# Nanobody design review: addiction module component from Agromyces

Target sequence: MGMTEDTAAGRVEIERWWPHLSIEAKHRLLAELDADLDAETVAEIESITGGAAPDRLTPAEQRFVITQIEAVD

Starting nanobody, numbered sequentially along the chain: QWQLVESGGGLVQAGGSLRLSCTASGFTTPILLEGWYRQTAGNEREWVAFISLGGSIIYADSVEGRFTISRDNAKNTVYLQMNSLKPEDTAVYYCAAVALDESRYRLVLYWGQGTPVTVSS

Here is the predicted structure of the unmutated complex.
Amino acid sequence: MGMTEDTAAGRVEIERWWPHLSIEAKHRLLAELDADLDAETVAEIESITGGAAPDRLTPAEQRFVITQIEAVD
Amino acid sequence: QWQLVESGGGLVQAGGSLRLSCTASGFTTPILLEGWYRQTAGNEREWVAFISLGGSIIYADSVEGRFTISRDNAKNTVYLQMNSLKPEDTAVYYCAAVALDESRYRLVLYWGQGTPVTVSS
Repeated sequence: MGMTEDTAAGRVEIERWWPHLSIEAKHRLLAELDADLDAETVAEIESITGGAAPDRLTPAEQRFVITQIEAVD
Repeated sequence: QWQLVESGGGLVQAGGSLRLSCTASGFTTPILLEGWYRQTAGNEREWVAFISLGGSIIYADSVEGRFTISRDNAKNTVYLQMNSLKPEDTAVYYCAAVALDESRYRLVLYWGQGTPVTVSS
């Protein structure tokens, strides 16, 4: 476990990394929203942000990701 | 091909209860999130409650404590137990599912045709 949970003051905003996650990472994350993020997903977030990643989503972040999925039309 | 079929809507007095059901079929990839949106006249659909493949449950703030989502995997059915209903809960309720659209290689939200709920005062 290389990363600690960020404090609120140091936490990278989910809007900066969620849109750039691979489909595979999004799939794993959505399958279990209220669990620790797996190492592969954390590494991807770290690559996107340049170093910072959370170890799990807050309830507010969980709600955010649901709003990001576009409907089939 | 996929289907999401809602049932259980109707007219109920304020303070009352309803249980909505949604049966899913025909999805070729696992459903990652399943749950409910609702829409009042003239407004955008808003999400209400979701349950994930792994069992995580999330509610919108406006319904938490009053609504309960649950899943029966043997029946491929998700339920929304709505208690302490208010006139503000009046809406068309849509079952919704998030799954991979293989042809576009995108996660997509699918929904059913909706079941109307009217809460009278």

All structures and binding effects here are model predictions and may differ from what experiments would show.

## 1. Binder positions 57 and 107

Relative to the starting design, leucine in place of Ile57 and proline in place of Leu107 weakened the predicted association. In CDR3, Pro107 kept target His27 and exchanged Lys26 for Ile23, Leu30 and Ile69, while position 57 made no lasting contact. The contacts did not explain the loss, though proline may have constrained the loop.

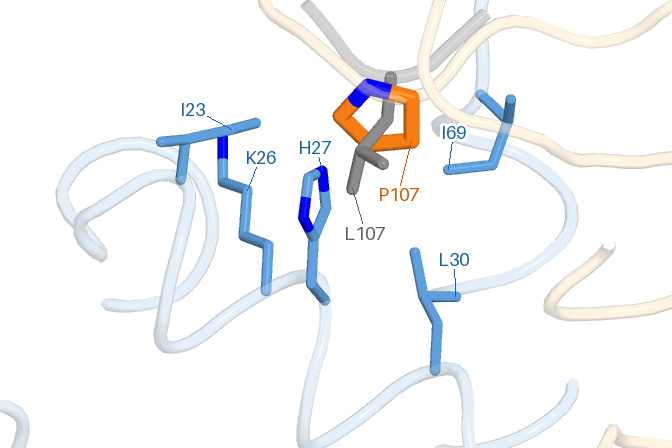
Proline (orange) in place of Leu107 (gray), with target Ile23, Lys26, His27, Leu30 and Ile69 (blue). The close-ups each come from a single predicted structure, whose polar contacts are dashed; the text goes by what most predictions agree on, which may be fewer bonds.

## 2. Binder positions 105 and 107

Per the model, glycine in place of Tyr105 and proline in place of Leu107 probably impaired recognition compared with the starting design. Tyr105 had rested against target Ile23 and hydrogen-bonded to Glu24, whereas glycine only grazed Ile23. Pro107 traded target His27 for Leu30, so either edit could have been responsible.

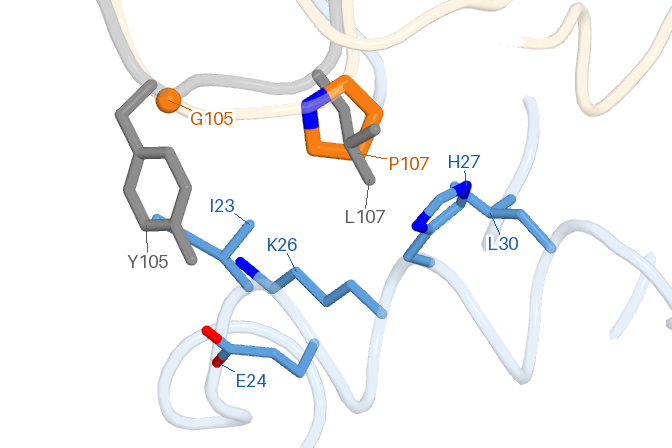
Glycine at 105 and proline at 107, with target Ile23, Glu24, His27 and Leu30.

## 3. Binder positions 32 and 107

The variant with phenylalanine in place of Leu32 and valine in place of Leu107 fell far below the starting design in predicted binding. Phe32, in CDR1, lost target Ala31, and Val107 met Leu30 instead of Lys26 and His27. Binder Tyr105 also lost its contacts, suggesting a wider disturbance along this target helix.

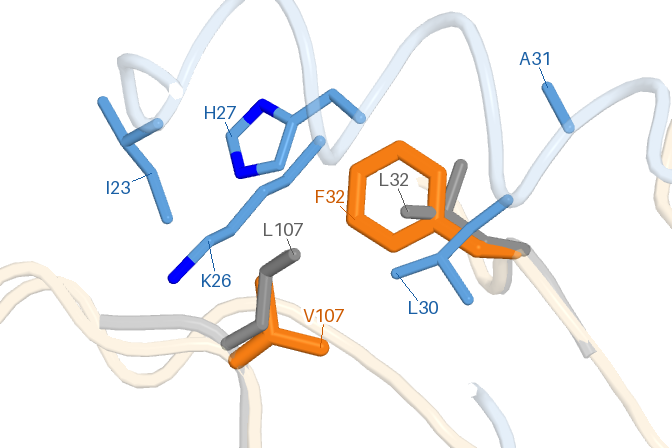
Phenylalanine at 32 and valine at 107, with target Lys26, His27, Leu30 and Ala31.

## 4. Binder positions 30 and 107

With glutamate in place of Pro30 and phenylalanine in place of Leu107, the nanobody was expected to bind more avidly than the starting design, and it became the current lead. Phe107 kept target Lys26 and His27 and added Ile23 and Leu30, plausibly because a broad ring covered more of the helix. Glu30 brushed target His27, where proline had made no lasting contact, and may also have contributed.

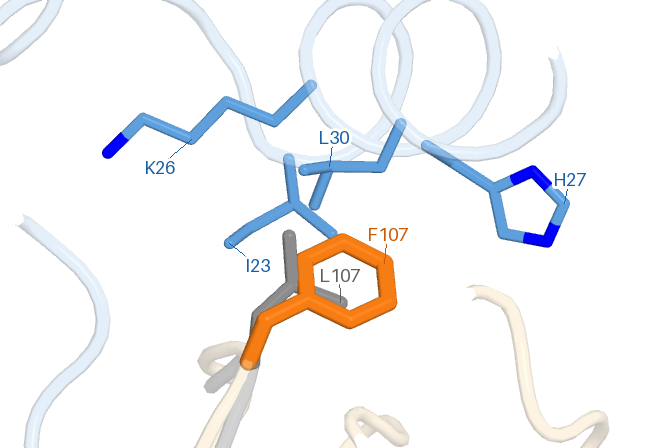
Phenylalanine in place of Leu107, with target Ile23, Lys26, His27 and Leu30.

## 5. Binder positions 56 and 110

The computed effect of histidine in place of Ser56 and isoleucine in place of Tyr110 was to reduce binding relative to the current lead. In CDR2, His56 hydrogen-bonded to target Asp34 and Gln62 but lost serine's bond to Glu32, and binder Ile58 left Gln62. Ile110 only skimmed target Val72, against which tyrosine had packed.

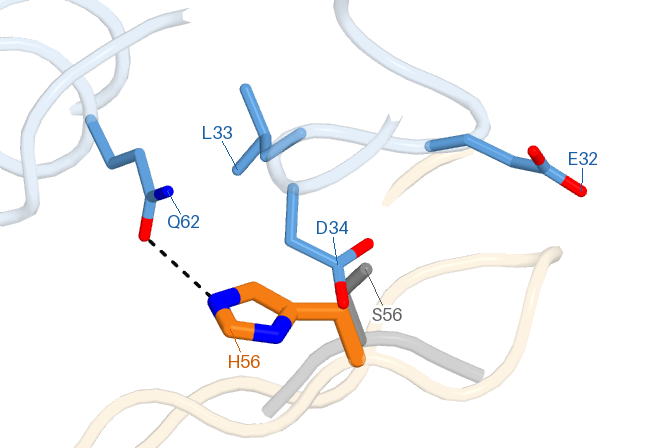
Histidine in place of Ser56, with target Glu32, Asp34 and Gln62.

## 6. Binder positions 50 and 109

Relative to the current lead, tyrosine in place of Phe50 and arginine in place of Leu109 strengthened the predicted association, and both were carried forward. Arg109 preserved the main-chain hydrogen bonds with target Glu70 and Val72 and added a bond to the Ile69 backbone. That bond may have helped, although Tyr50, which stayed against target Ile66, was not tested separately.

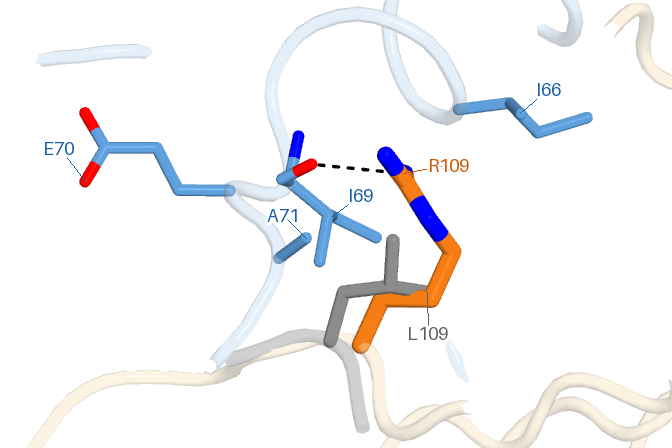
Arginine in place of Leu109, with target Ile69, Glu70 and Ala71.

## 7. Binder positions 32, 56 and 57

Per the model, valine in place of Leu32, glycine in place of Ser56 and glutamate in place of Ile57 probably enhanced recognition, and this variant became the current lead. Val32 reached target Ala31 as well as His27 and Leu30, perhaps fitting the helix more snugly. Gly56 gave up serine's hydrogen bonds to target Glu32 and Asp34 and, like Glu57, only grazed Asp34. No single edit could be credited.

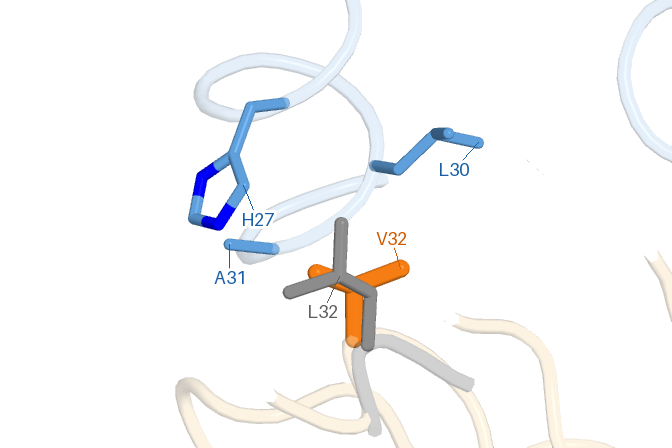
Valine in place of Leu32, with target His27, Leu30 and Ala31.

## 8. Binder positions 107 and 110

The variant with histidine in place of Phe107 and isoleucine in place of Tyr110 roughly paralleled the current lead in predicted binding and was not kept. His107 covered target Lys26, His27 and Leu30 as phenylalanine had, touched Ile23 and hydrogen-bonded to His27. Another flat ring thus seemed acceptable, though its effect could have offset Ile110's fainter contact with target Val72.

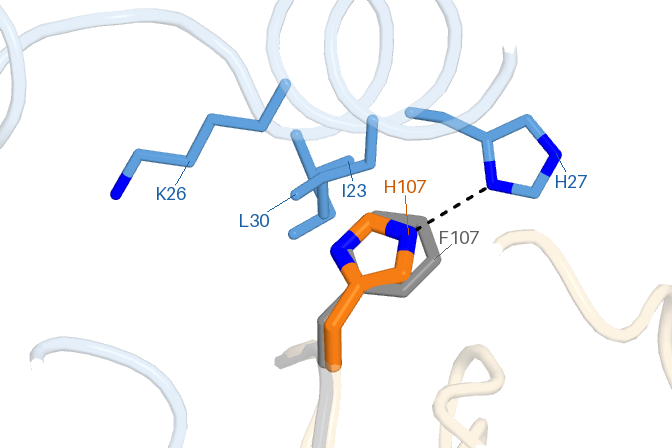
Histidine in place of Phe107, with target Ile23, Lys26, His27 and Leu30.

## 9. Binder positions 32 and 108

With serine in place of Val32 and leucine in place of Val108, the nanobody was expected to bind far less avidly than the current lead. It could not be placed reliably, so its contacts were unknown. Serine may have been too small and polar for target His27, Leu30 and Ala31, or leucine may have fitted poorly at target Val72.

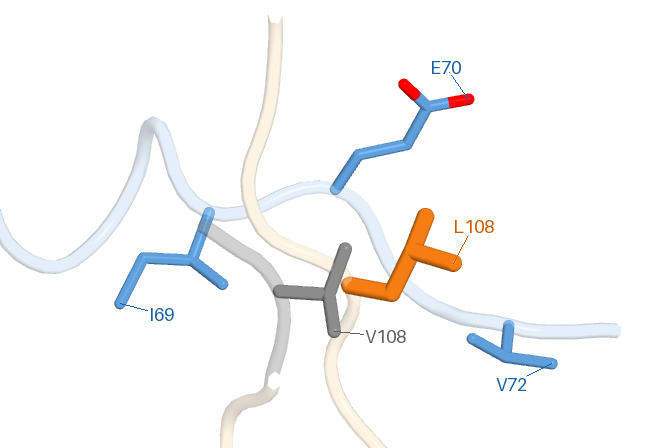
Leucine in place of Val108, with target Ile69, Glu70 and Val72.

## 10. Binder positions 54 and 98

The computed effect of leucine in place of Gly54 and tyrosine in place of Val98 was to reduce binding sharply from the current lead. No dependable bound structure emerged. Gly54 had shared a main-chain hydrogen bond with target Ala31, and Val98 had sat against target Ile69, so either site may have lacked room for added bulk.

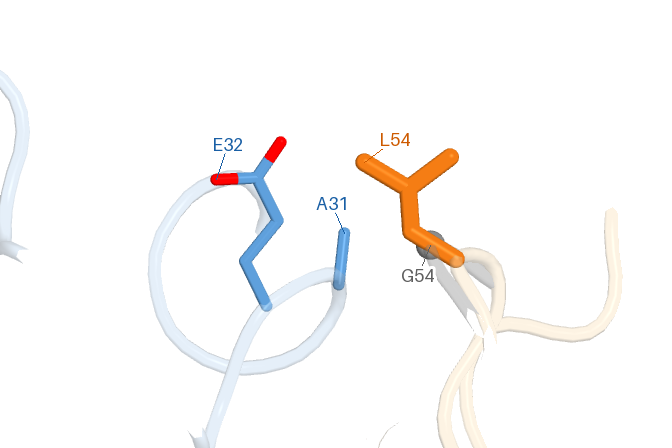
Leucine in place of Gly54, with target Ala31 and Glu32.

## 11. Binder positions 32 and 108

Relative to the current lead, tyrosine in place of Val32 and isoleucine in place of Val108 greatly weakened the predicted association. Both positions kept their partners, but binder Glu30 lost a hydrogen bond to target His27, and binder Trp111 left target Ala71. The larger side chains may have displaced other parts of the interface.

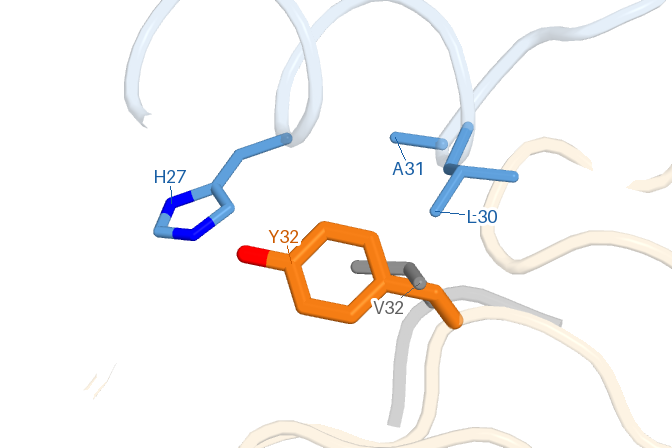
Tyrosine in place of Val32, with target His27, Leu30 and Ala31.

## 12. Binder positions 32, 57 and 108

Per the model, isoleucine in place of both Val32 and Val108, with proline in place of Glu57, probably left recognition far below the current lead's. Ile32 lost target Ala31, Pro57 lost a faint touch on target Asp34, and Ile108 added target Glu70 to Val72. These modest shifts did not explain so large a drop.

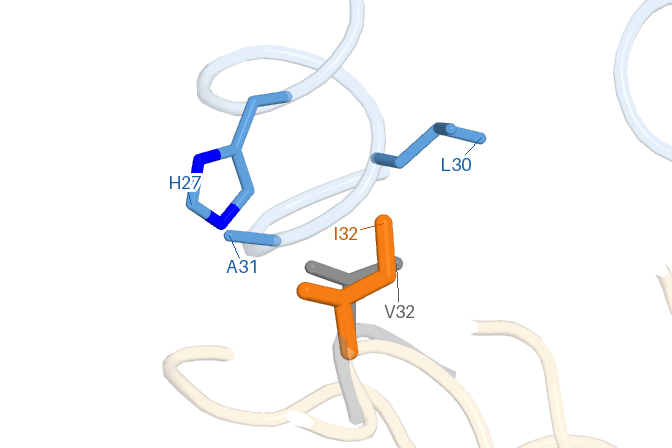
Isoleucine in place of Val32, with target His27, Leu30 and Ala31.

## 13. Binder positions 33 and 53

The variant with asparagine in place of Leu33 and histidine in place of Leu53 greatly underperformed the current lead in predicted binding. The leucines had packed against target Leu33 and Ala31, respectively, whereas their replacements hydrogen-bonded to the target backbone at Leu30 and Ala31. Polar bonds apparently could not repay the lost hydrophobic packing.

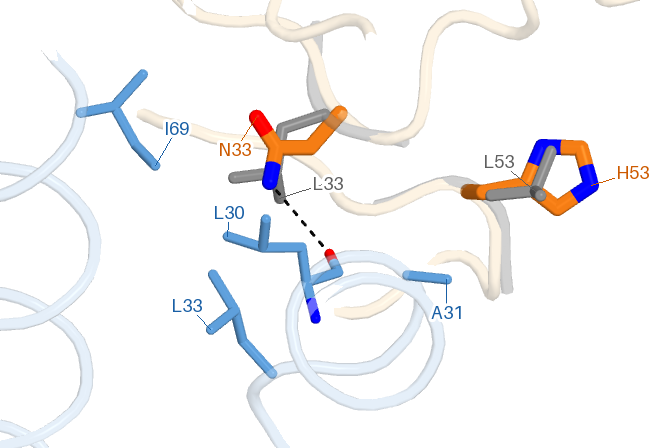
Asparagine at 33 and histidine at 53, with target Leu30, Ala31 and Leu33.

## 14. Binder positions 52 and 107

With leucine in place of Ser52 and valine in place of Phe107, the nanobody was expected to bind less avidly than the current lead. Leu52 lay along target Glu32, Leu33 and Asp34 but lacked serine's hydrogen bond to the Ala31 backbone. Val107 reached target Ile23 and Leu30 but lost Lys26 and His27, perhaps being too short.

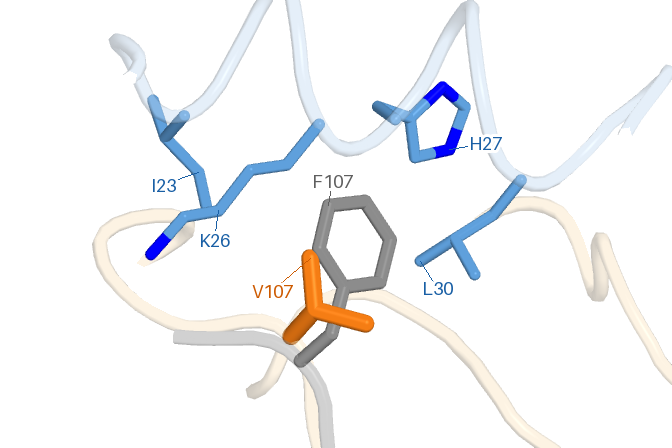
Valine in place of Phe107, with target Ile23, Lys26, His27 and Leu30.

## 15. Binder positions 30 and 107

The computed effect of aspartate in place of Glu30 and glycine in place of Phe107 was to cut binding far below the current lead's. The complex was too uncertain to assign contacts. Glycine removed the ring that had covered target Lys26, His27 and Leu30, and the shorter aspartate may not have reached His27.

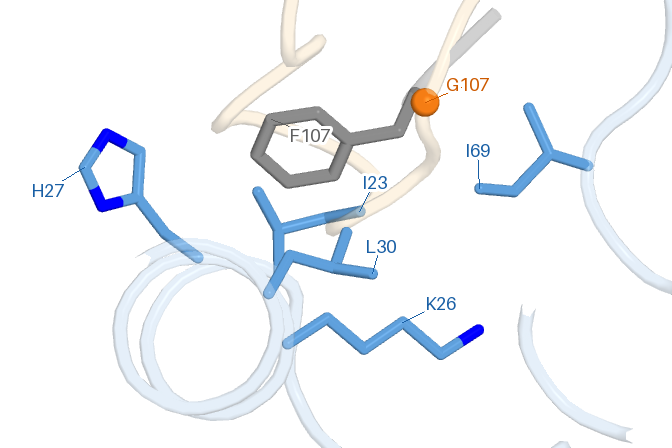
Glycine in place of Phe107, overlaid on the earlier design's pose, with target Lys26, His27 and Leu30.

## 16. Binder positions 104 and 106

Relative to the current lead, lysine in place of both Arg104 and Arg106 did not appreciably alter the predicted association, and neither edit was kept. Lys106 preserved the salt bridge to target Glu70, suggesting that either positive side chain served. Lys104 swapped a glancing contact with target Val72 for a salt bridge to Asp73, without evident benefit.

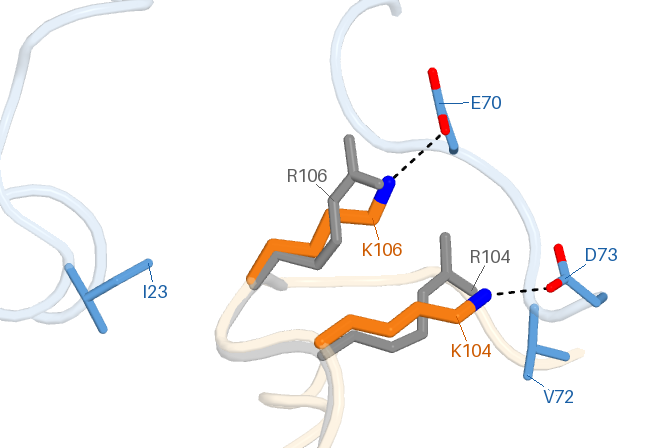
Lysines at 104 and 106, with target Glu70, Val72 and Asp73.

## 17. Binder positions 33 and 109

Per the model, methionine in place of Leu33 and asparagine in place of Arg109 probably impaired recognition compared with the current lead. Met33 kept target Leu33 and added Leu30. Asn109 retained the main-chain bond with target Glu70 but lost the bonds to Ile69 and Val72 and the packing against Ala71, making it the likelier cause.

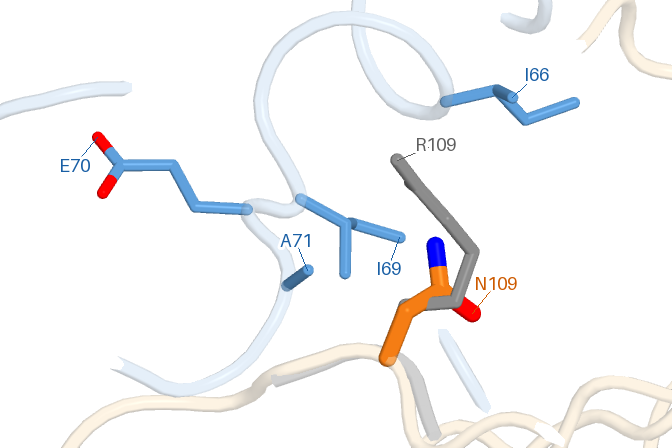
Asparagine in place of Arg109, with target Ile69, Glu70 and Ala71.

## 18. Binder positions 56 and 106

The variant with serine in place of Gly56 and glycine in place of Arg106 underperformed the current lead in predicted binding. Ser56 regained its hydrogen bond to the backbone of target Asp34, while Gly106 lost the salt bridge to target Glu70 and only brushed Ile23. The missing charge was a plausible cause, though it was not isolated.

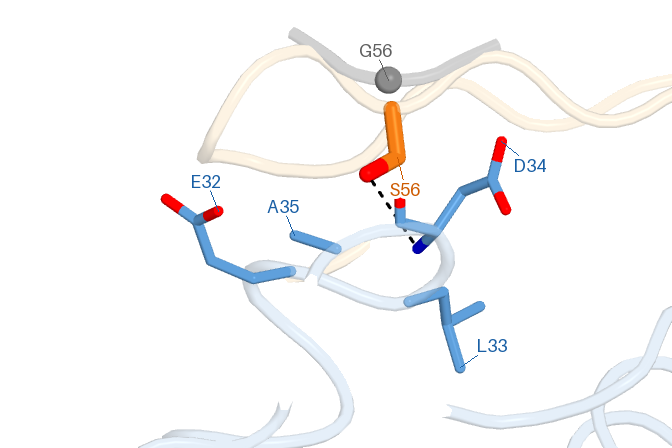
Serine in place of Gly56, with target Glu32, Leu33 and Asp34.

## The final design and what the predictions favored

Variant 7 was the best overall, with predicted binding far above the starting design's. It carried Glu30, Val32, Tyr50, Gly56, Glu57, Phe107 and Arg109.

Final sequence: QWQLVESGGGLVQAGGSLRLSCTASGFTTEIVLEGWYRQTAGNEREWVAYISLGGGEIYADSVEGRFTISRDNAKNTVYLQMNSLKPEDTAVYYCAAVALDESRYRFVRYWGQGTPVTVSS

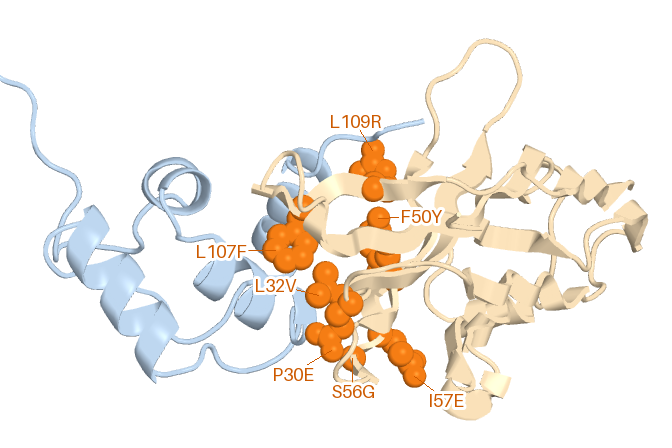
The final complex, with the target pale blue, the binder pale orange and the changed side chains as orange spheres.

Edits always came together, so preferences at single positions remained inferences. Against the target helix from Ile23 to Ala31, the predictions favored a binder with a flat ring at 107, compact valine at 32, and hydrogen bonds from Glu30 and Tyr105. Around target Ala31 to Asp34, they favored hydrophobic side chains at binder positions 33 and 53 and small residues at 52, 54 and 56.

Along the target loop from Ile69 to Val72, they favored a positive charge at binder position 106, valines at 98 and 108, and arginine at 109 with its main-chain pairing intact. The binder's aromatic Trp47, Tyr50, Tyr110 and Trp111 completed the packing against target Ile66, Ala71 and Val72. The predictions argued against proline, valine or glycine at 107, replacing Val32, adding bulk at 54, 98 or 108, stripping the side chains from 105 or 106, and trading hydrophobic packing for polar contacts at 33 and 53.